The starting design is a 94-residue minibinder that lays its first helix across strands and a helical patch of its target, ribosomal silencing factor RsfS. Its second helix meets a target loop, and its third rests against a pair of target tyrosines. All structures and changes in binding described here are predictions, not measurements.

Target sequence: MTVEQMVKVIYDAIDDKLGKDISIIKVGEVSSLCDYFVIATAGSQRQVKAIADNVEDELTKLEIESRGKEGYETQEWILLDFGDIMVHVFNEENRAYYNLEKMWKDAPYVDVDTLA

Starting design: SNYENGLFMLLRAAKIAIKEKKIKKTESIMNEIESTAEMIVEKEIEIEADFGDRLLENTKKVIDLIIEKGIPEKDLIKAKKLYKIVKAKKKPNN

Modelled complex:
Amino acid sequence: MTVEQMVKVIYDAIDDKLGKDISIIKVGEVSSLCDYFVIATAGSQRQVKAIADNVEDELTKLEIESRGKEGYETQEWILLDFGDIMVHVFNEENRAYYNLEKMWKDAPYVDVDTLA
Amino acid sequence: SNYENGLFMLLRAAKIAIKEKKIKKTESIMNEIESTAEMIVEKEIEIEADFGDRLLENTKKVIDLIIEKGIPEKDLIKAKKLYKIVKAKKKPNN
């Protein structure tokens, strides 16, 4: 499974739980941290958790486990680390406050429909 | 600023890598933390008191995890350097 195929699965898992404002950023163009960020917004802490859980569940079906996660207990901003992909699920307030896209503004956004 | 928010994300990623004892990944993240901290100094950025307090708290957690998990000292030095920079650039609490 390619990294781009994994990004598509993650995107669909977020979308299945009605995640909003889903951004795919090819951070690997400007950083050695990972290849992609996938960033999503939820309307509540329960939905933040539900999205993160579904992302993990869908990748587990493909025998892919996260390397770990941060913020799972507070459910305001959950980071899932899949190595080449970092998934960020925010509530609305924290999405706007932290504005991660701005630090990596030189990395290209990716349209999910272009992923093979 | 963008650097402050980036630091917060990087510290969270570092906690994951350290807990999993991923030595090379930890080094990569800590290098980016160091570069970001140096940009804060170079650009003379001041850090808002509340955000600075959260950065200091998270940096201390990273330091404690590095020690607990036996991560190489070079990354401890970088974490302590970040702590000093944030402390110096943080505005006083009102």

Each change is made to the working design, the best so far, which at first is the starting design.

Does D50T, in helix 3, push affinity up or down? Neither direction, the prediction suggests. The binder's Asp50 only grazes target Tyr97, and threonine finds no lasting contact, so little seems to be at stake. The starting design stays.

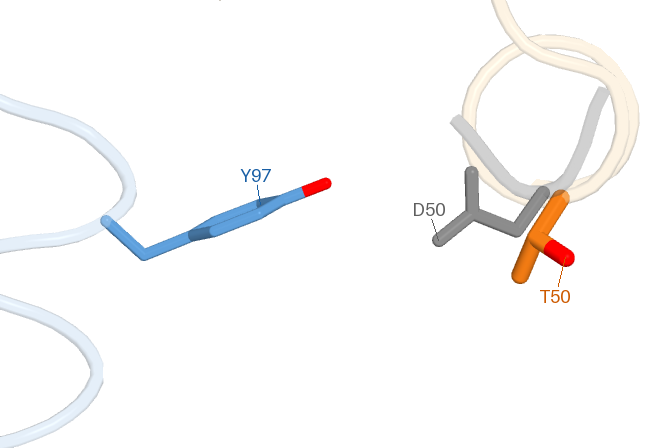
D50T beside target Tyr97, with the old side chain gray, the new one orange and the target's residues blue. The close-ups each come from a single predicted structure, whose polar contacts are dashed; the text counts only contacts that most of the models share.

What impact do M9L and I16E, both in helix 1, have on binding strength? Predicted strength falls sharply, and both are dropped. The binder's Met9 sits among target Leu33, Phe37, Trp77, His88, Leu100 and Trp104, while its Ile16 lies against strands bearing target Glu70, Leu79 and Asp81. The variant cannot be placed reliably. A glutamate near two acids may be repelled, but neither change is tested alone.

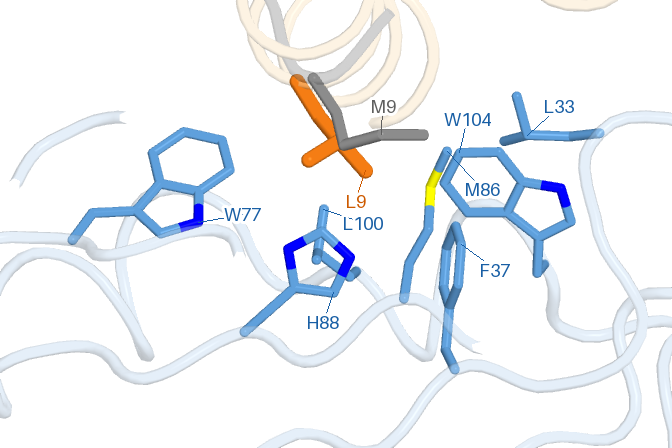
M9L among target Leu33, Phe37, Trp77, His88, Leu100 and Trp104.

What verdict would you give K22R, in the loop after helix 1? Favorable; predicted binding goes up, and the change is kept. Lys22 has no stable partner, whereas arginine lies against target Arg67, and the binder's Tyr3 gains contact with target Met103. Arginines can stack their flat ends despite their like charges, which may help here.

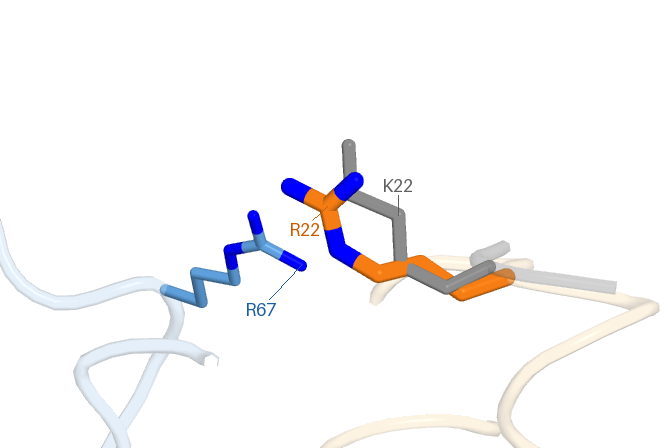
K22R beside target Arg67.

Is F51R, in helix 3, likely to strengthen binding? Yes, by prediction, and it joins the working design. Phe51 rests against target Tyr97 and Tyr98; arginine keeps only Tyr97 but hydrogen-bonds to it, suggesting that this edge accepts a polar partner. Contacts shift elsewhere too, including a lost hydrogen bond from binder Asp50 to that tyrosine, so the cause is uncertain.

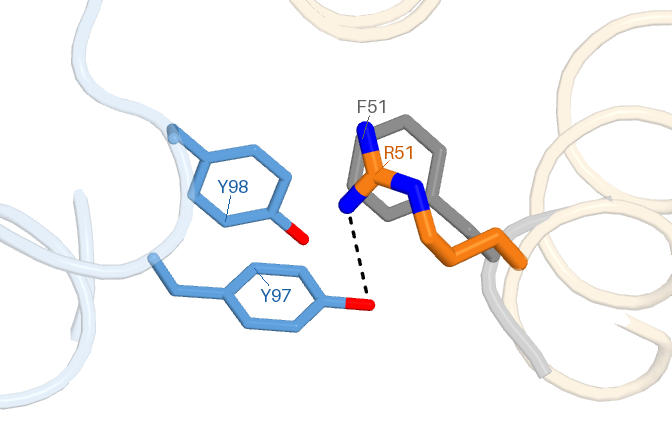
F51R with target Tyr97 and Tyr98.

Would you expect G6F and F8V, in helix 1, to move affinity up or down? Down, as modelled, so neither is kept. Gly6 barely reaches target Met103 and Trp104, whereas phenylalanine presses on both. Val8 retains Phe8's partners, target Trp77 and Tyr98, with a smaller surface. The binder's Met9 and Leu10 lose target Trp104 and Leu33, respectively, perhaps because bulk at position 6 props the helix away.

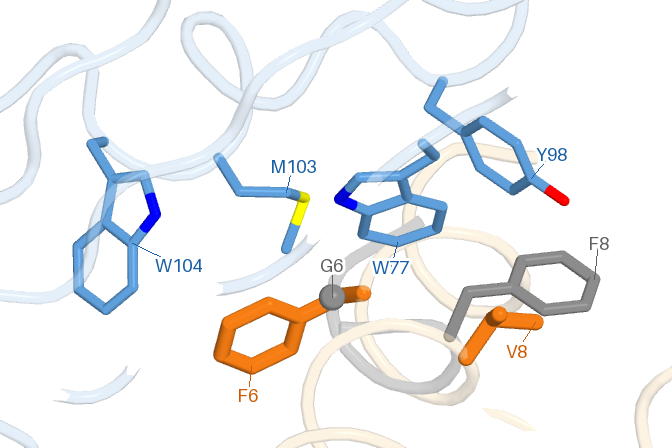
G6F and F8V with target Trp77, Tyr98, Met103 and Trp104.

How do N2E and R12K, in helix 1, affect binding strength? Computed strength increases, and both are carried forward. Glu2 keeps the asparagine's contacts with target Lys102 and Met103 and adds a salt bridge to Lys105. Lys12 preserves the arginine's packing and backbone hydrogen bond with target Trp77, and also touches Glu70 and Leu79. Either change could account for the gain.

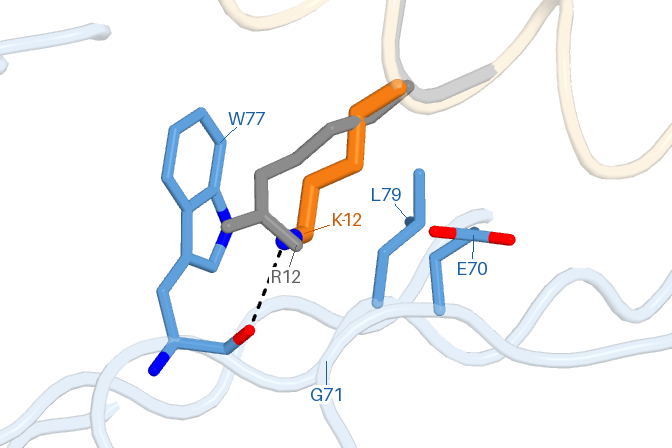
R12K with target Glu70, Trp77 and Leu79.

How would you judge M9A, in helix 1? Favorably; predicted binding rises, and Ala9 enters the working design. Alanine gives up target Leu33, Phe37 and His88 but keeps Trp77, Leu100 and Trp104. Meanwhile, binder Asn5 gains a hydrogen bond to the backbone of target Asn99, and binder Asp50 regains one to target Tyr97. A smaller side chain may let the helix settle better.

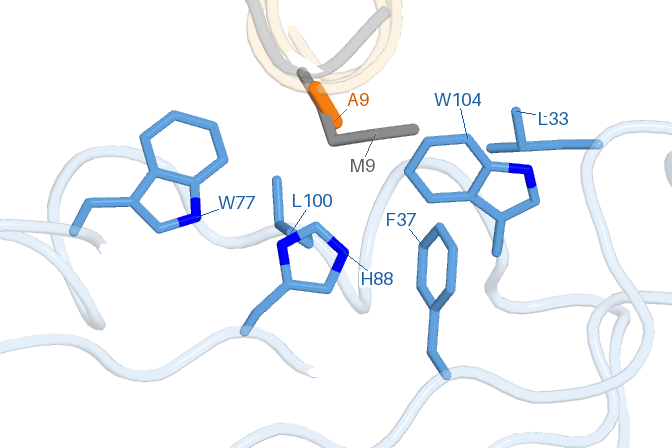
M9A among target Leu33, Phe37, Trp77, His88, Leu100 and Trp104.

Is K25F, in helix 2, likely to tighten binding? No, it is predicted to be neutral, and Lys25 stays. Its hydrogen bond to the backbone of target Leu33 gives way to ring contacts with Leu33, Arg67 and Met86, apparently an even trade.

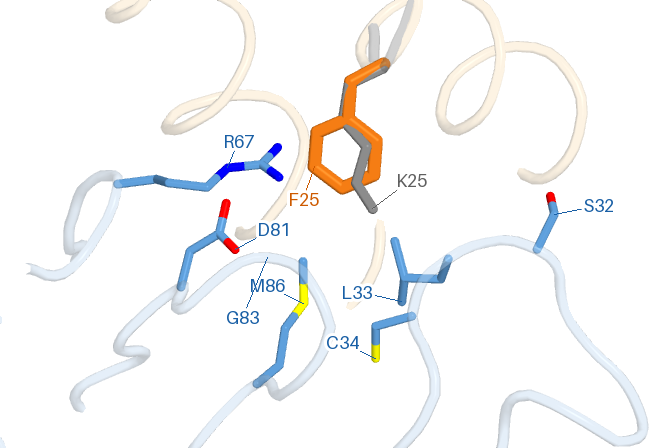
K25F near target Leu33, Arg67 and Met86.

Which way does K15R, in helix 1, push affinity? Neither way, it seems from the prediction, so Lys15 remains. Both side chains touch target Glu70, and arginine adds a salt bridge. That may be worth little because pairing charges costs them some of their interaction with water.

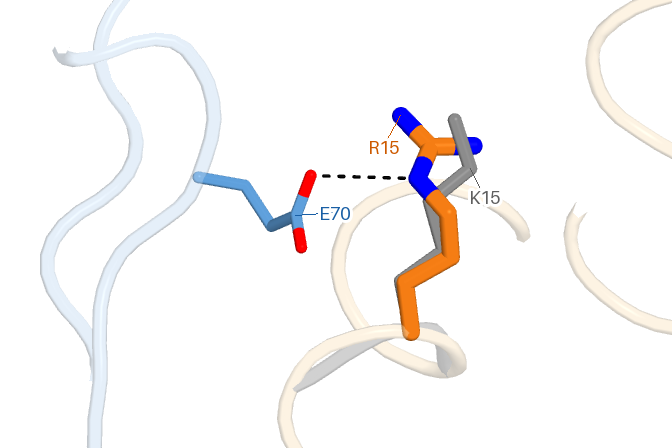
K15R beside target Glu70.

What does E20K, in helix 1, do to binding strength? Modelled strength is essentially unaffected, and Glu20 stays. Glutamate only brushes target Arg67, and lysine only brushes Arg67 and Gly68. The position is probably too peripheral for its charge to matter.

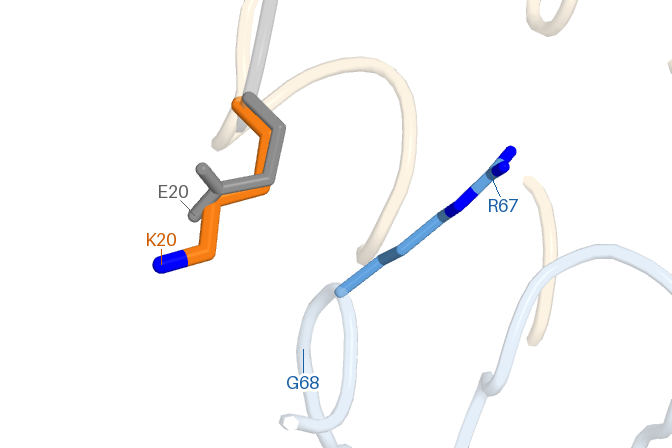
E20K near target Arg67 and Gly68.

What is your verdict on K12A, in helix 1? Neutral; predicted binding is flat, and Lys12 is retained. Alanine still touches target Trp77 but loses the hydrogen bond to its backbone, along with contacts to Glu70 and Leu79. Binder Asn5 and Ala9 also shed contacts. The long side chain appears dispensable, though the contacts do not show why.

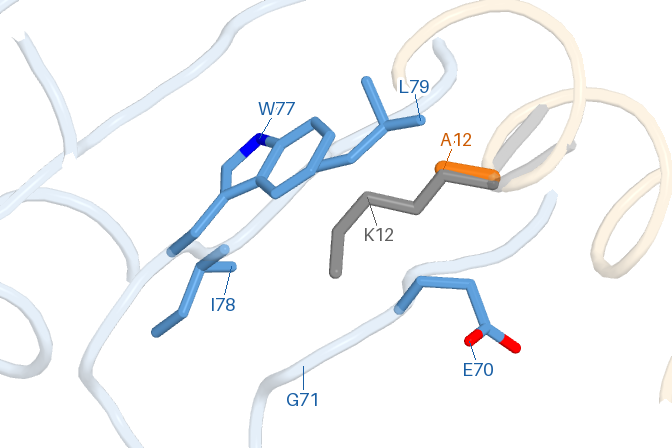
K12A with target Glu70, Trp77 and Leu79.

Is the loop change R22E likely to strengthen binding? No, the computed effect is about neutral, so Arg22 remains. Packing against target Arg67 is replaced by a salt bridge to it. Since the original lysine made no lasting contact, engaging Arg67 may matter more than how it is done.

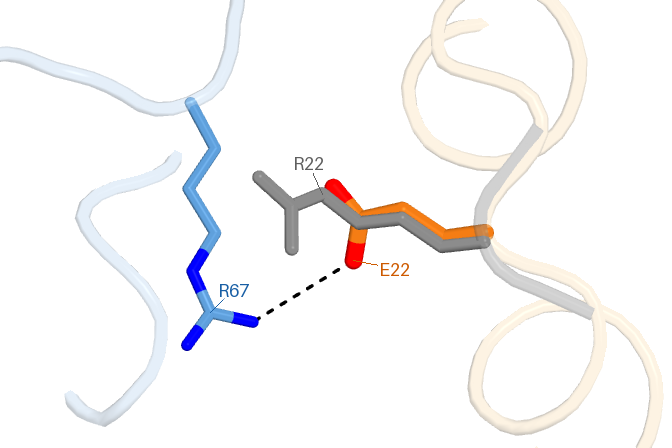
R22E beside target Arg67.

Does G6M, in helix 1, raise or lower affinity? It lowers predicted affinity, and Gly6 stays. Methionine leans on target Met103 and Trp104, which glycine hardly meets, but binder Glu2 loses target Lys102 and binder Asn5 loses target Asn99. As in the design with Phe6, bulk here seems to displace neighbors.

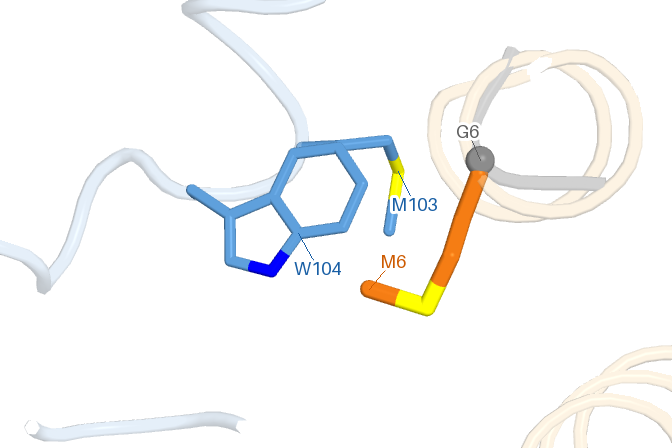
G6M with target Met103 and Trp104.

What impact does K12I, in helix 1, have? Predicted binding strength decreases greatly, and the change is dropped. Isoleucine keeps target Glu70, Trp77 and Leu79 as partners but loses the hydrogen bond to the Trp77 backbone. Alanine loses that bond without penalty, so the contacts do not explain the fall. Isoleucine's branching near the backbone may fit poorly here.

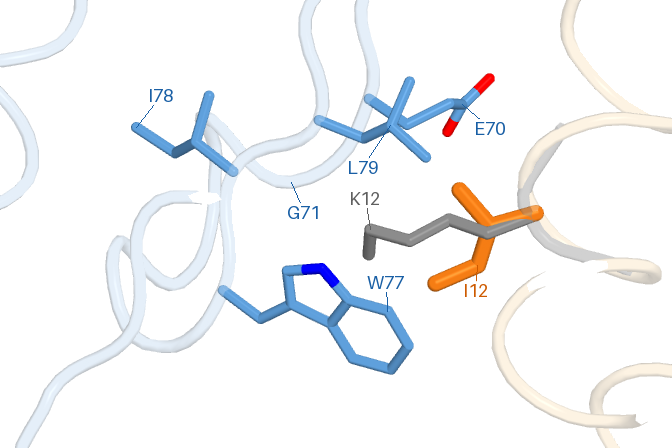
K12I with target Glu70, Trp77 and Leu79.

What verdict do N5T in helix 1 and R54K in helix 3 earn together? Unfavorable; modelled binding goes down, and neither is kept. Unlike Asn5, which hydrogen-bonds to the backbones of target Tyr98 and Asn99, threonine bonds only to Tyr98 and shifts its packing to Leu100. Lys54 still touches target Tyr97 but lacks the arginine's hydrogen bond to Tyr98. Either loss could matter.

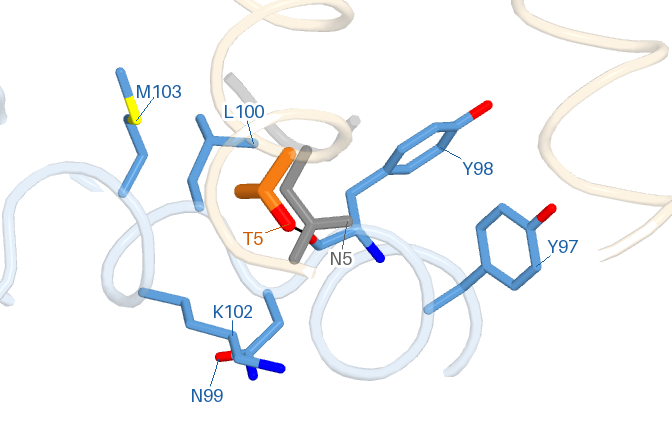
N5T near target Tyr98, Asn99 and Leu100.

Are E2D and N5W, in helix 1, likely to strengthen binding? No, they are predicted to weaken it severely, and both are discarded. Asp2 keeps the glutamate's contact with target Lys102 and salt bridge to Lys105. Trp5 spreads over target Tyr97, Tyr98, Asn99 and Lys102 but forfeits the asparagine's backbone hydrogen bonds. That makes N5W the likelier cause, though it is not tested alone.

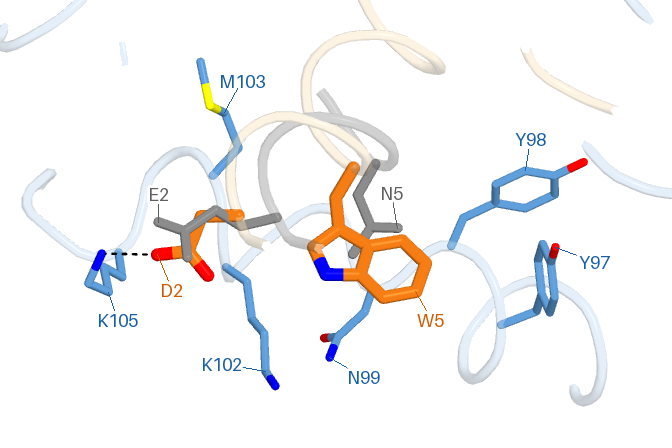
E2D and N5W with target Tyr97, Tyr98, Asn99, Lys102 and Lys105.

Does A9V, in helix 1, send affinity up or down? Neither, as far as the prediction shows, and Ala9 stays. Valine adds target Phe37 to alanine's partners, Trp77, Leu100 and Trp104, while binder Asn5 loses its hydrogen bond to the backbone of target Tyr98. The gain and loss may cancel.

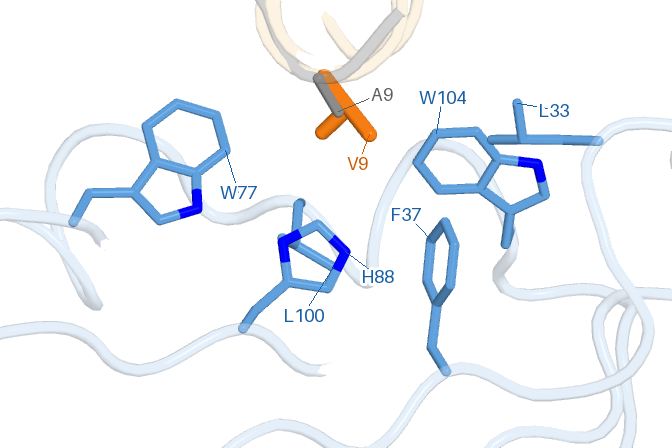
A9V among target Phe37, Trp77, Leu100 and Trp104.

The best design overall carries N2E, M9A, R12K, K22R and F51R. It is predicted to bind far better than the starting design, with a confidently modelled interface, although Arg51 is no longer among its steady contacts.

Final design: SEYENGLFALLKAAKIAIKEKRIKKTESIMNEIESTAEMIVEKEIEIEADRGDRLLENTKKVIDLIIEKGIPEKDLIKAKKLYKIVKAKKKPNN

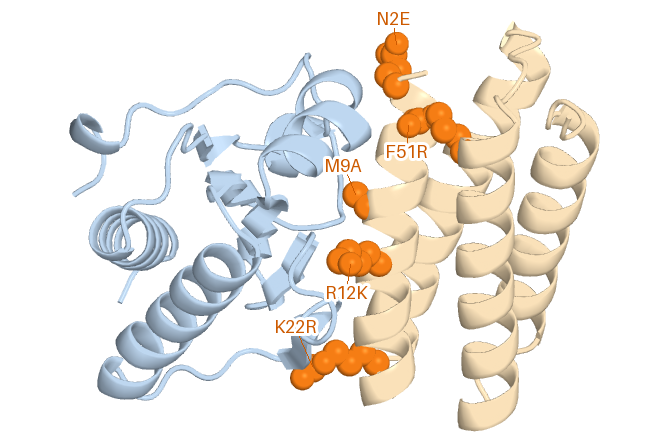
The final complex, with the target pale blue, the binder pale orange and side chains that differ from the start as orange spheres.

Against RsfS, the predictions favor an interface carried by helix 1. Small residues, glycine at binder position 6 and alanine or valine at 9, face the patch around target Trp104. Binder Asn5 hydrogen-bonds to the target backbone, while hydrophobic Phe8 and Ile16 cover target Trp77 and Leu79. The favored design also offers an acid at position 2 to target Lys105, and arginine at 22 to target Arg67, where glutamate does about as well. Helix 2 meets the target's Ser31 to Leu33 loop, and polar Asp50 and Arg54 in helix 3 engage the target's tyrosines.

Binder positions 15, 20 and 25 tolerate the changes tried, and 12 accepts lysine or alanine. The predictions disfavor bulk at 6, methionine at 9 and isoleucine at 12. On the weaker evidence of paired changes, they also argue against replacing Asn5 or putting an acid at 16.